# Reshaping a minibinder for a DUF1844 domain-containing protein

The starting design is a 77-residue, three-helix minibinder that sits against a mostly helical surface of its target, a DUF1844 domain-containing protein from Actinomycetota.

Target sequence: MSGTSSDEARDIAEVPAVEVINTVAVHLLSAAAVKCGLADDPESQLDLDEARKLINALAGLVTASAPELGDHHARALRDGLRTVQLAFREASHFPDEPGKGPGEKWTGPVN

Starting design: ERGEREREREREEREERERERLLAIASTIIRLFLPPPFSVGSAEALASVFHTYFPYHERFRRKLLRVVREVERERER

Predicted starting complex, target first:
Amino acid sequence: MSGTSSDEARDIAEVPAVEVINTVAVHLLSAAAVKCGLADDPESQLDLDEARKLINALAGLVTASAPELGDHHARALRDGLRTVQLAFREASHFPDEPGKGPGEKWTGPVN
Amino acid sequence: ERGEREREREREEREERERERLLAIASTIIRLFLPPPFSVGSAEALASVFHTYFPYHERFRRKLLRVVREVERERER
């Protein structure tokens, strides 16, 4: 099926950088949440090795991007990151030591 | 000995934490794409953001919308 998006799709050249960053961040956040078991079928979707990769990537992105995103967006992203870091810890049979969990080298221990 | 009652309490606590986490994620998504005066966490707002920006999140989108709608219905009672 070659029926693609309508002319509603924008050229990437026209998308502001902050919007691109926010969009990528939400992809990482959503995927991490699913891999931490926050979806309808957690038994088939839980995958903490994958979640760790996604949370690490999100933490790095948020940390590097915060000055450009502005306080409102950066705070929103940090709230989301904390949420999936906590979900990761709850899903872990052998939780990491404080400061050793995904993203925590950027955020510090999650409480 | 920690019987059915304790196990049910633990399940309810996990479900409530899951609900809270899903609402926090929904709030993050809304705040990133809608302006603050209009970023009230509503099912309509969340659906609009997903439709516009994230067509590929079908299962997760449905989960988040269900949770937000449940909270909306509880507030209307």

Binder helix 1 lays Ile25, Thr28, Ile29, Leu32 and Phe33 against the target, while its arginines pair with target Asp79 and Glu90. A binder loop covers target His27, and helix 3 reaches target Asp40.

All structures and binding effects here are inferred by computation, not observed. Each variant changes the incumbent, the best binder so far.

## Variant 1

Problem: Binder Glu16 has no stable contact, and Glu18 rests on target Leu38. Gain, loss or no change from p.Glu16Arg with p.Glu18Lys?

Solution: A predicted gain, and both changes are kept. Lys18 retains the packing and hydrogen-bonds to the target's Ala39 backbone, while Arg16 stays free. The bond may help, as may added positive charge near an acidic target.

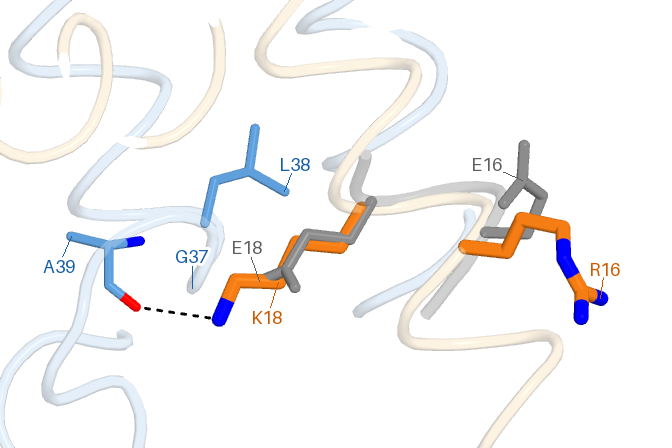
Changes p.Glu18Lys and p.Glu16Arg, with old side chains gray, new ones orange, and target Gly37, Leu38 and Ala39 blue. Each close-up shows one of several predicted models, with close polar atoms joined by dashes; some don't hold up in repeat predictions, and the text doesn't count them.

## Variant 2

Problem: Binder Tyr56 packs against and hydrogen-bonds to target His27, and Arg59 grazes target Gln45. Could you check whether p.Tyr56His with p.Arg59Ser gives the target a stronger partner?

Solution: No, an equivalent one is predicted, so the incumbent stays. Neither replacement holds a contact, suggesting that the old ones are dispensable here.

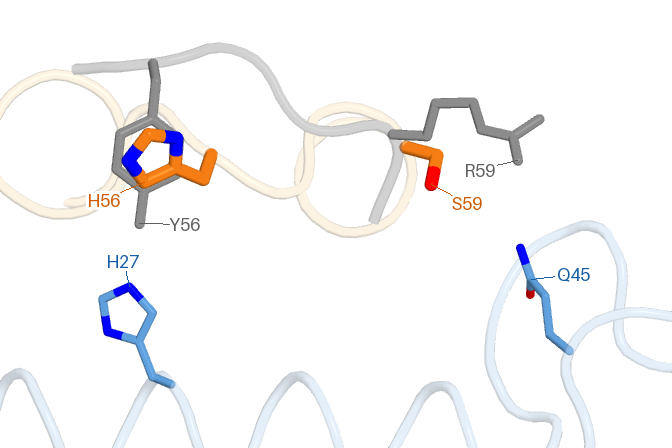
Changes p.Tyr56His and p.Arg59Ser with target His27 and Gln45, the old binder overlaid on the new pose.

## Variant 3

Problem: Binder Arg21 lies across target Leu38, Thr83, Leu86 and Ala87 and pairs with target Glu90. Binder Thr28 touches target Leu29 and Gly80 and hydrogen-bonds to the target backbone at Ala76 and Gly80. Would you judge the binder better or worse with p.Arg21Ala and p.Thr28Met?

Solution: Worse, by prediction. Ala21 only brushes the target, and Met28 meets target Ala76, Asp79 and Gly80 without hydrogen bonds. Lost packing, lost bonds or both could be responsible.

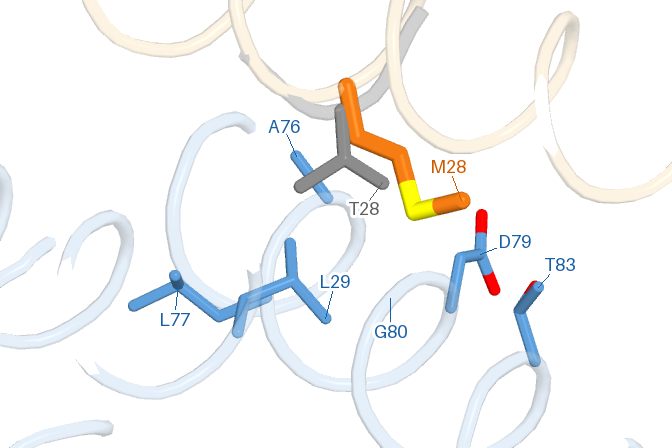
Change p.Thr28Met with target Leu29, Ala76, Asp79 and Gly80.

## Variant 4

Problem: Binder Tyr56 hydrogen-bonds to target His27, which binder Arg61 skims. Could p.Tyr56Gly with p.Arg61Asn cost the binder some grip?

Solution: No, the modelled grip tightens, and this becomes the incumbent. Neither new residue holds a contact, but binder His57 now packs against and hydrogen-bonds to target His27. Glycine may let the loop settle, although its effect is not isolated.

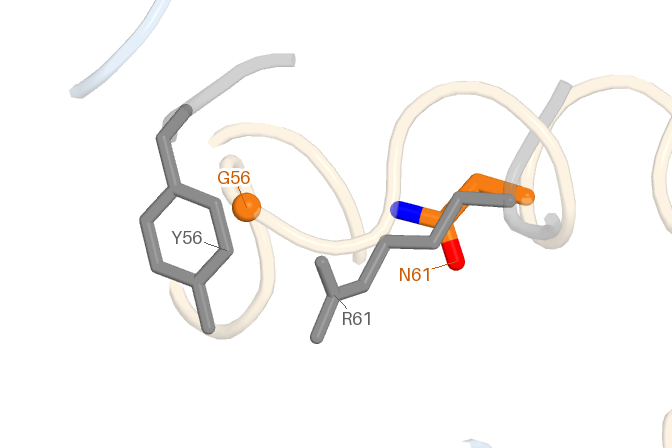
Changes p.Tyr56Gly and p.Arg61Asn, the old binder overlaid on the new pose.

## Variant 5

Problem: Binder Arg21 forms a salt bridge with target Glu90, and Phe33 covers target Asn22 and Thr23. How do p.Arg21Leu and p.Phe33Lys alter recognition?

Solution: Predicted recognition worsens greatly. The binder cannot be placed reliably, so there are no new contacts to interpret. Disturbing two widely spaced footholds on helix 1 may be too much.

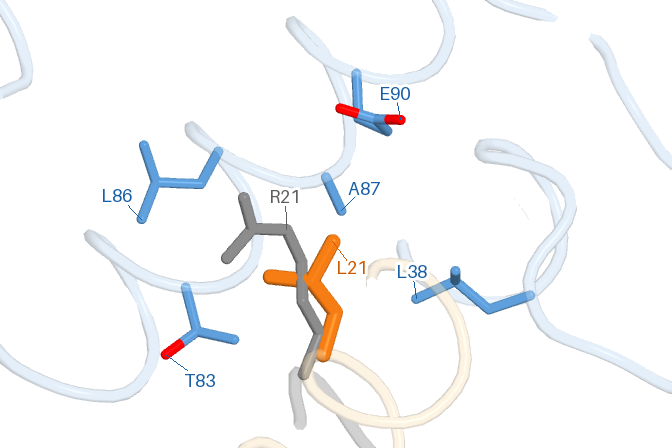
Change p.Arg21Leu with target Leu38, Thr83, Leu86, Ala87 and Glu90.

## Variant 6

Problem: Binder Arg21 spans target Thr83, Leu86, Ala87 and Glu90, while Arg59 grazes target Asp41 and Gln45. Do p.Arg21Glu and p.Arg59Trp improve complementarity?

Solution: No, computed binding is about unchanged, and the incumbent stays. Glu21 still packs against target Thr83 and Ala87, despite the like charge of target Glu90. Trp59 makes only glancing contacts. The salt bridge from position 21 therefore seems inessential.

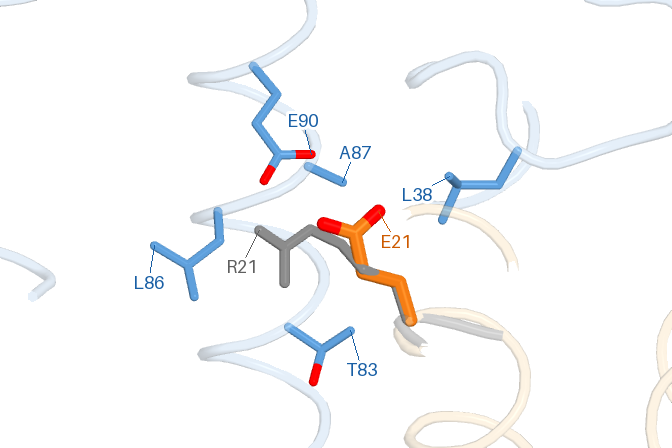
Change p.Arg21Glu with target Thr83, Ala87 and Glu90.

## Variant 7

Problem: Binder Arg31 touches target Ala76 and pairs with target Asp79. Binder Phe54 covers target Thr23, Val26 and His27, and Arg59 skims target Asp41 and Gln45. Gain, loss or no change from p.Arg31His, p.Phe54Tyr and p.Arg59Ala?

Solution: A predicted loss. His31 contacts target His72 but forms no salt bridge, Tyr54 adds a hydrogen bond to the target's Thr23 backbone, and Ala59 is free. The missing charge pair or the cost of burying a hydroxyl may be to blame.

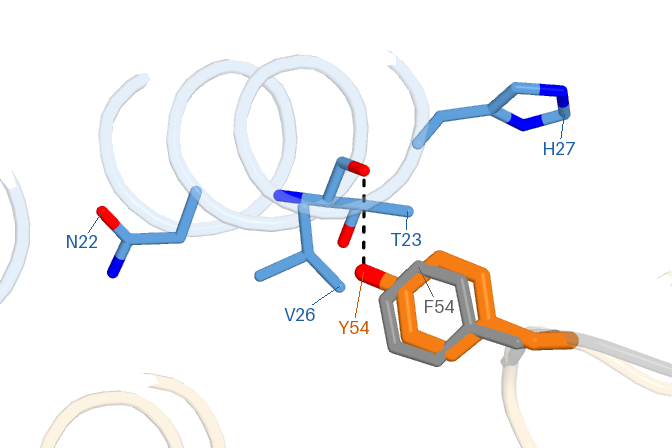
Change p.Phe54Tyr with target Asn22, Thr23, Val26 and His27.

## Variant 8

Problem: Binder Leu65 and Val71, in helix 3, have no lasting target contact. Can you check whether p.Leu65Val with p.Val71Ala makes a stronger partner?

Solution: Yes, a stronger partner is predicted, and both changes carry forward. Neither smaller residue engages the target, and binder His57 lets go of target His27. The contacts do not explain this gain.

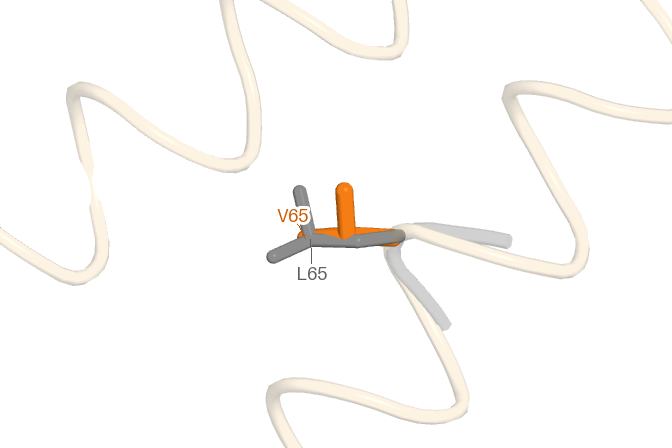
Change p.Leu65Val, with no target residue near enough to draw.

## Variant 9

Problem: Binder Leu32 nestles among target Asn22, His73, Ala76 and Leu77, while binder Phe38, in a loop, is free. Do p.Leu32Phe and p.Phe38Tyr make a better or a worse binder?

Solution: A far worse one is predicted. Tyr38 stays free and Phe32 additionally reaches target Val26, but binder Phe33 and Tyr53 lose target Asn22 and Glu19, respectively. The ring probably crowds a site suited to leucine.

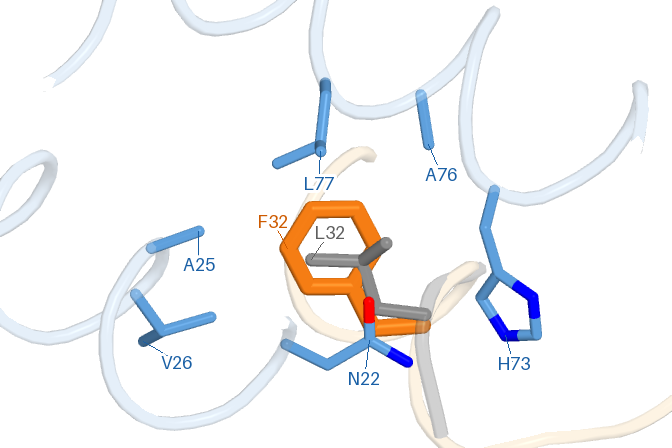
Change p.Leu32Phe with target Asn22, Val26, His73, Ala76 and Leu77.

## Variant 10

Problem: Binder Arg31 pairs with target Asp79, and Phe60 covers target Ser30, Ala33, Val34 and Ala39. Could p.Arg31Lys with p.Phe60Leu cost some grip?

Solution: Yes, the modelled grip loosens. Lys31 retains target His72 and Ala76 but misses the salt bridge, and Leu60 reaches only target Ser30 and Ala33. Both replacements preserve chemical character but may lack reach.

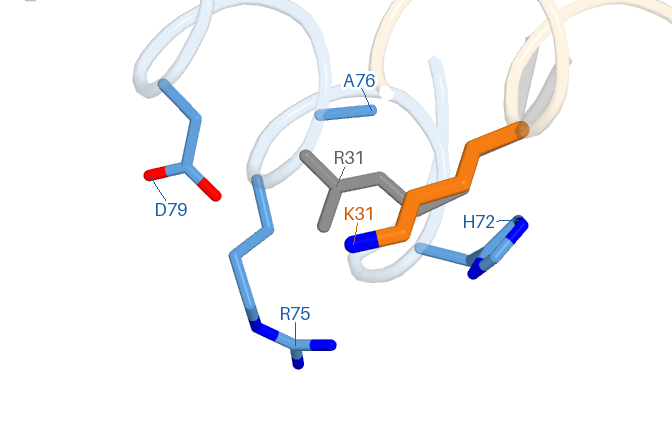
Change p.Arg31Lys with target His72, Arg75, Ala76 and Asp79.

## Variant 11

Problem: Binder Ile30 and Phe50 have no stable target contact, while Lys63 touches target Ala39 and pairs with target Asp40. How do p.Ile30Leu, p.Phe50Leu and p.Lys63Ile alter recognition?

Solution: Predicted recognition improves, giving a new incumbent. The leucines stay off the interface, and Ile63 packs against target Ala39 and Asp40. Binder positions 63 and 66 lose their salt bridges to that aspartate, which now pairs with binder Arg59. Binder Lys18 and His57 regain their hydrogen bonds. Better seating is plausible, but no single change can take the credit.

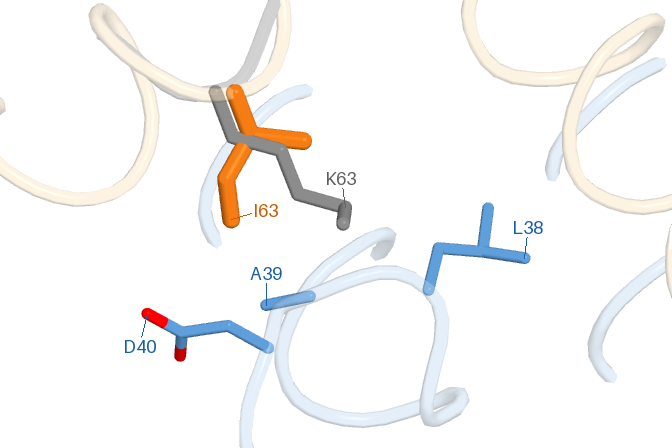
Change p.Lys63Ile with target Leu38, Ala39 and Asp40.

## Variant 12

Problem: Binder Thr28 hydrogen-bonds to the target backbone at Ala76 and Gly80, and Arg59 pairs with target Asp40. Do p.Thr28Leu and p.Arg59Tyr improve complementarity?

Solution: No, computed binding worsens sharply. Leu28 touches only target Leu29 and Ala76, and Tyr59 merely brushes target Asp40. Leucine lacks threonine's hydroxyl and may hold the helices apart, with the lost salt bridge perhaps adding to the cost.

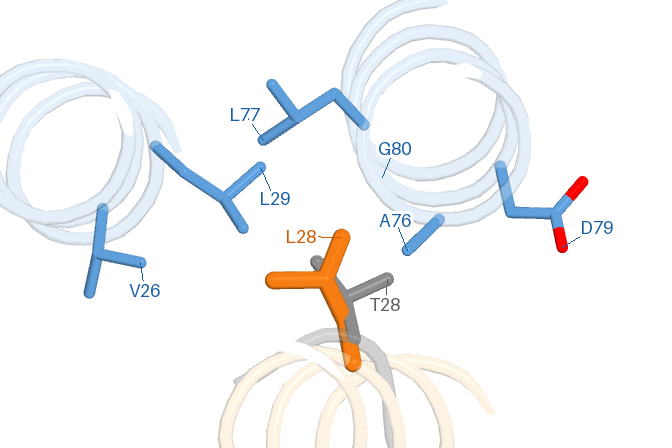
Change p.Thr28Leu with target Leu29, Ala76, Leu77 and Gly80.

## Variant 13

Problem: Binder Tyr53, in helix 2, leans on target Glu19, and His57 hydrogen-bonds to target His27. Gain, loss or no change from p.Tyr53His with p.His57Gln?

Solution: Essentially no change is predicted, and the incumbent remains. His53 holds no contact, while Gln57 hydrogen-bonds to target Ser30, possibly offsetting the losses.

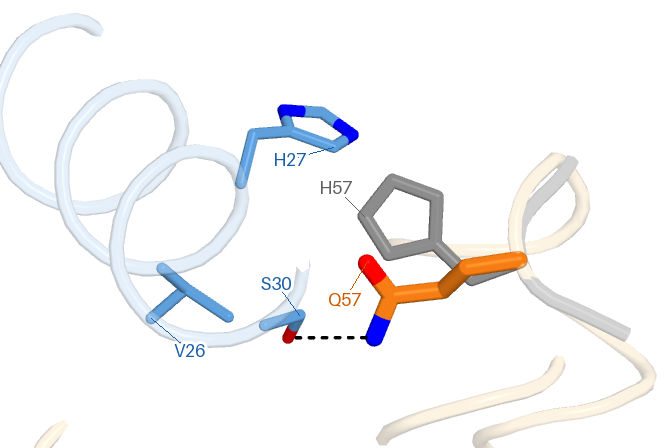
Change p.His57Gln with target Val26, His27 and Ser30.

## Variant 14

Problem: Binder Phe54 covers target Thr23, Val26 and His27, and binder His57 bonds to that same histidine. Could you check whether p.Phe54Tyr with p.His57Ser yields a stronger partner?

Solution: No, a weaker one is expected. Tyr54 keeps the packing and bonds to the target's Thr23 backbone, but Ser57 scarcely reaches target His27. Serine may be too short, and the tyrosine hydroxyl may again be costly.

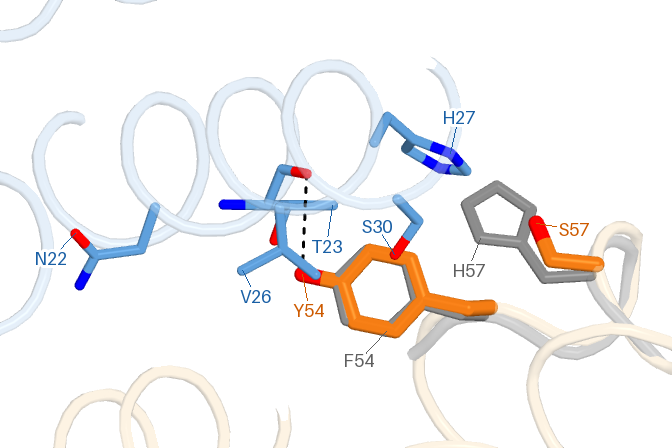
Changes p.Phe54Tyr and p.His57Ser with target Thr23, Val26, His27 and Ser30.

## Variant 15

Problem: Binder Arg21 packs broadly and pairs with target Glu90, while Ile25 spans target Leu29 and Thr83. Would you judge the binder better or worse with p.Arg21Glu and p.Ile25Thr?

Solution: Far worse, by prediction. Glu21 faces the like-charged target Glu90, and Thr25 keeps only target Leu29. Since Glu21 is tolerated in variant 6, reduced hydrophobic packing at position 25 is the likelier cause, although the backgrounds differ.

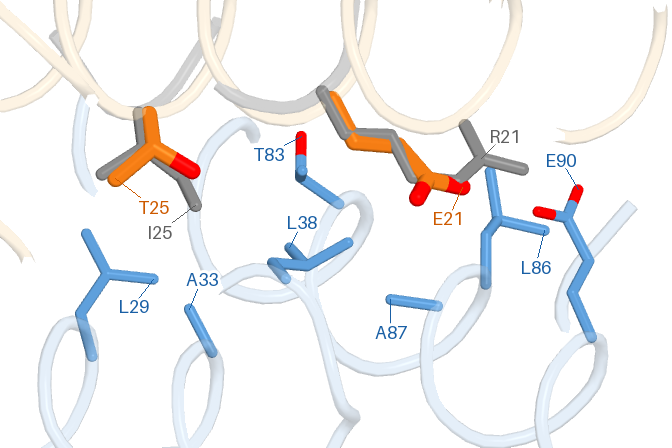
Changes p.Arg21Glu and p.Ile25Thr with target Leu29, Thr83, Ala87 and Glu90.

## Variant 16

Problem: Binder Thr28 bonds to the target backbone, Phe54 covers target Thr23, Val26 and His27, and binder Ala71 is free. Could p.Thr28Ile, p.Phe54Glu and p.Ala71Val cost some grip?

Solution: Yes, the modelled grip loosens greatly. Ile28 meets target Asp79 and Gly80 without hydrogen bonds, Glu54 bonds to target His27 but leaves target Thr23, and Val71 stays free. Binder Arg17 also loses its salt bridge to target Glu90. Removing the hydroxyl and replacing a ring with a charge may both hurt.

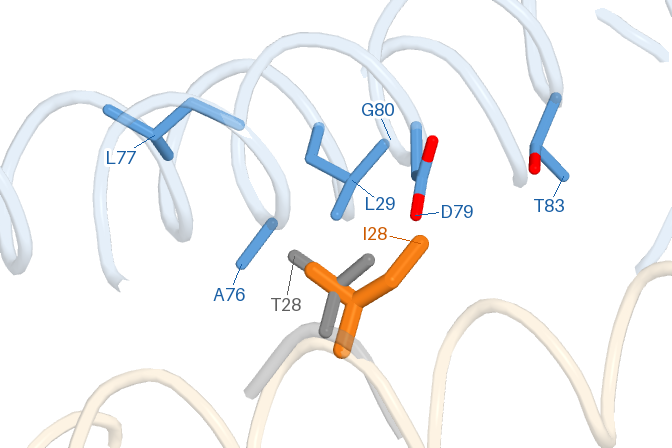
Change p.Thr28Ile with target Leu29, Ala76, Asp79 and Gly80.

## Variant 17

Problem: Binder Arg59 pairs with target Asp40, and Phe60 rests on target Ser30, Ala33 and Val34. How do p.Arg59Gln and p.Phe60Pro alter recognition?

Solution: Predicted recognition becomes much worse. Gln59 hydrogen-bonds to target Gln45 and the target's Asp40 backbone, but Pro60 touches only target Val34. Lost aromatic packing and distortion of helix 3 by proline are plausible causes.

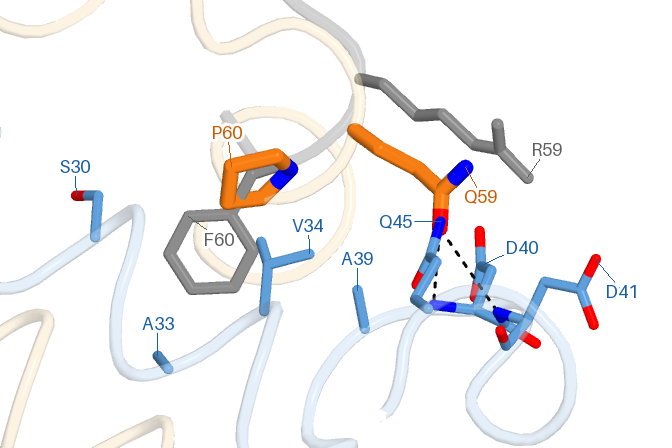
Changes p.Arg59Gln and p.Phe60Pro with target Ser30, Ala33, Val34, Asp40 and Gln45.

## What this target wants

The best design is variant 11, which accumulates the changes of variants 1, 4, 8 and 11. It has a confidently modelled interface and is predicted to bind far better than the start.

Final design: ERGEREREREREERERRKRERLLAIASTILRLFLPPPFSVGSAEALASVLHTYFPGHERFNRILVRVVREAERERER

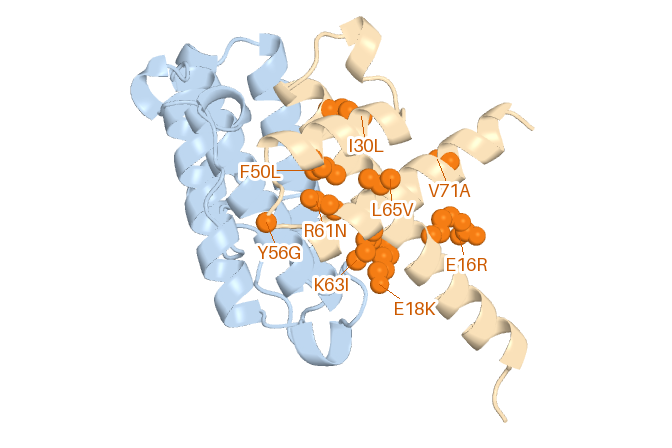
The final complex, with the target pale blue, the binder pale orange and side chains that differ from the start as orange spheres.

Because changes come in groups, preferences at single positions are inferences. On binder helix 1, the predictions favor hydrophobic Ile25 against target Leu29 and Thr83, small, hydrogen-bonding Thr28 against the target backbone, and leucine at position 32. They also favor Arg31 reaching target Asp79. Binder Lys18 suits the target loop at Ala39, and position 21 seems to need enough length to pack more than it needs positive charge.

Elsewhere on the binder, the predictions favor phenylalanines at 54 and 60 along the target helix from Thr23 to Val34, and histidine or glutamine at 57. Binder positions 56 and 63 accept glycine and isoleucine, and changes away from the interface can also help.

The predictions argue against larger nonpolar residues at binder position 28, a ring at 32, polar replacements at 25, 33 or 54, and leucine or proline at 60. They give little reason to trade established packing for an extra hydrogen bond.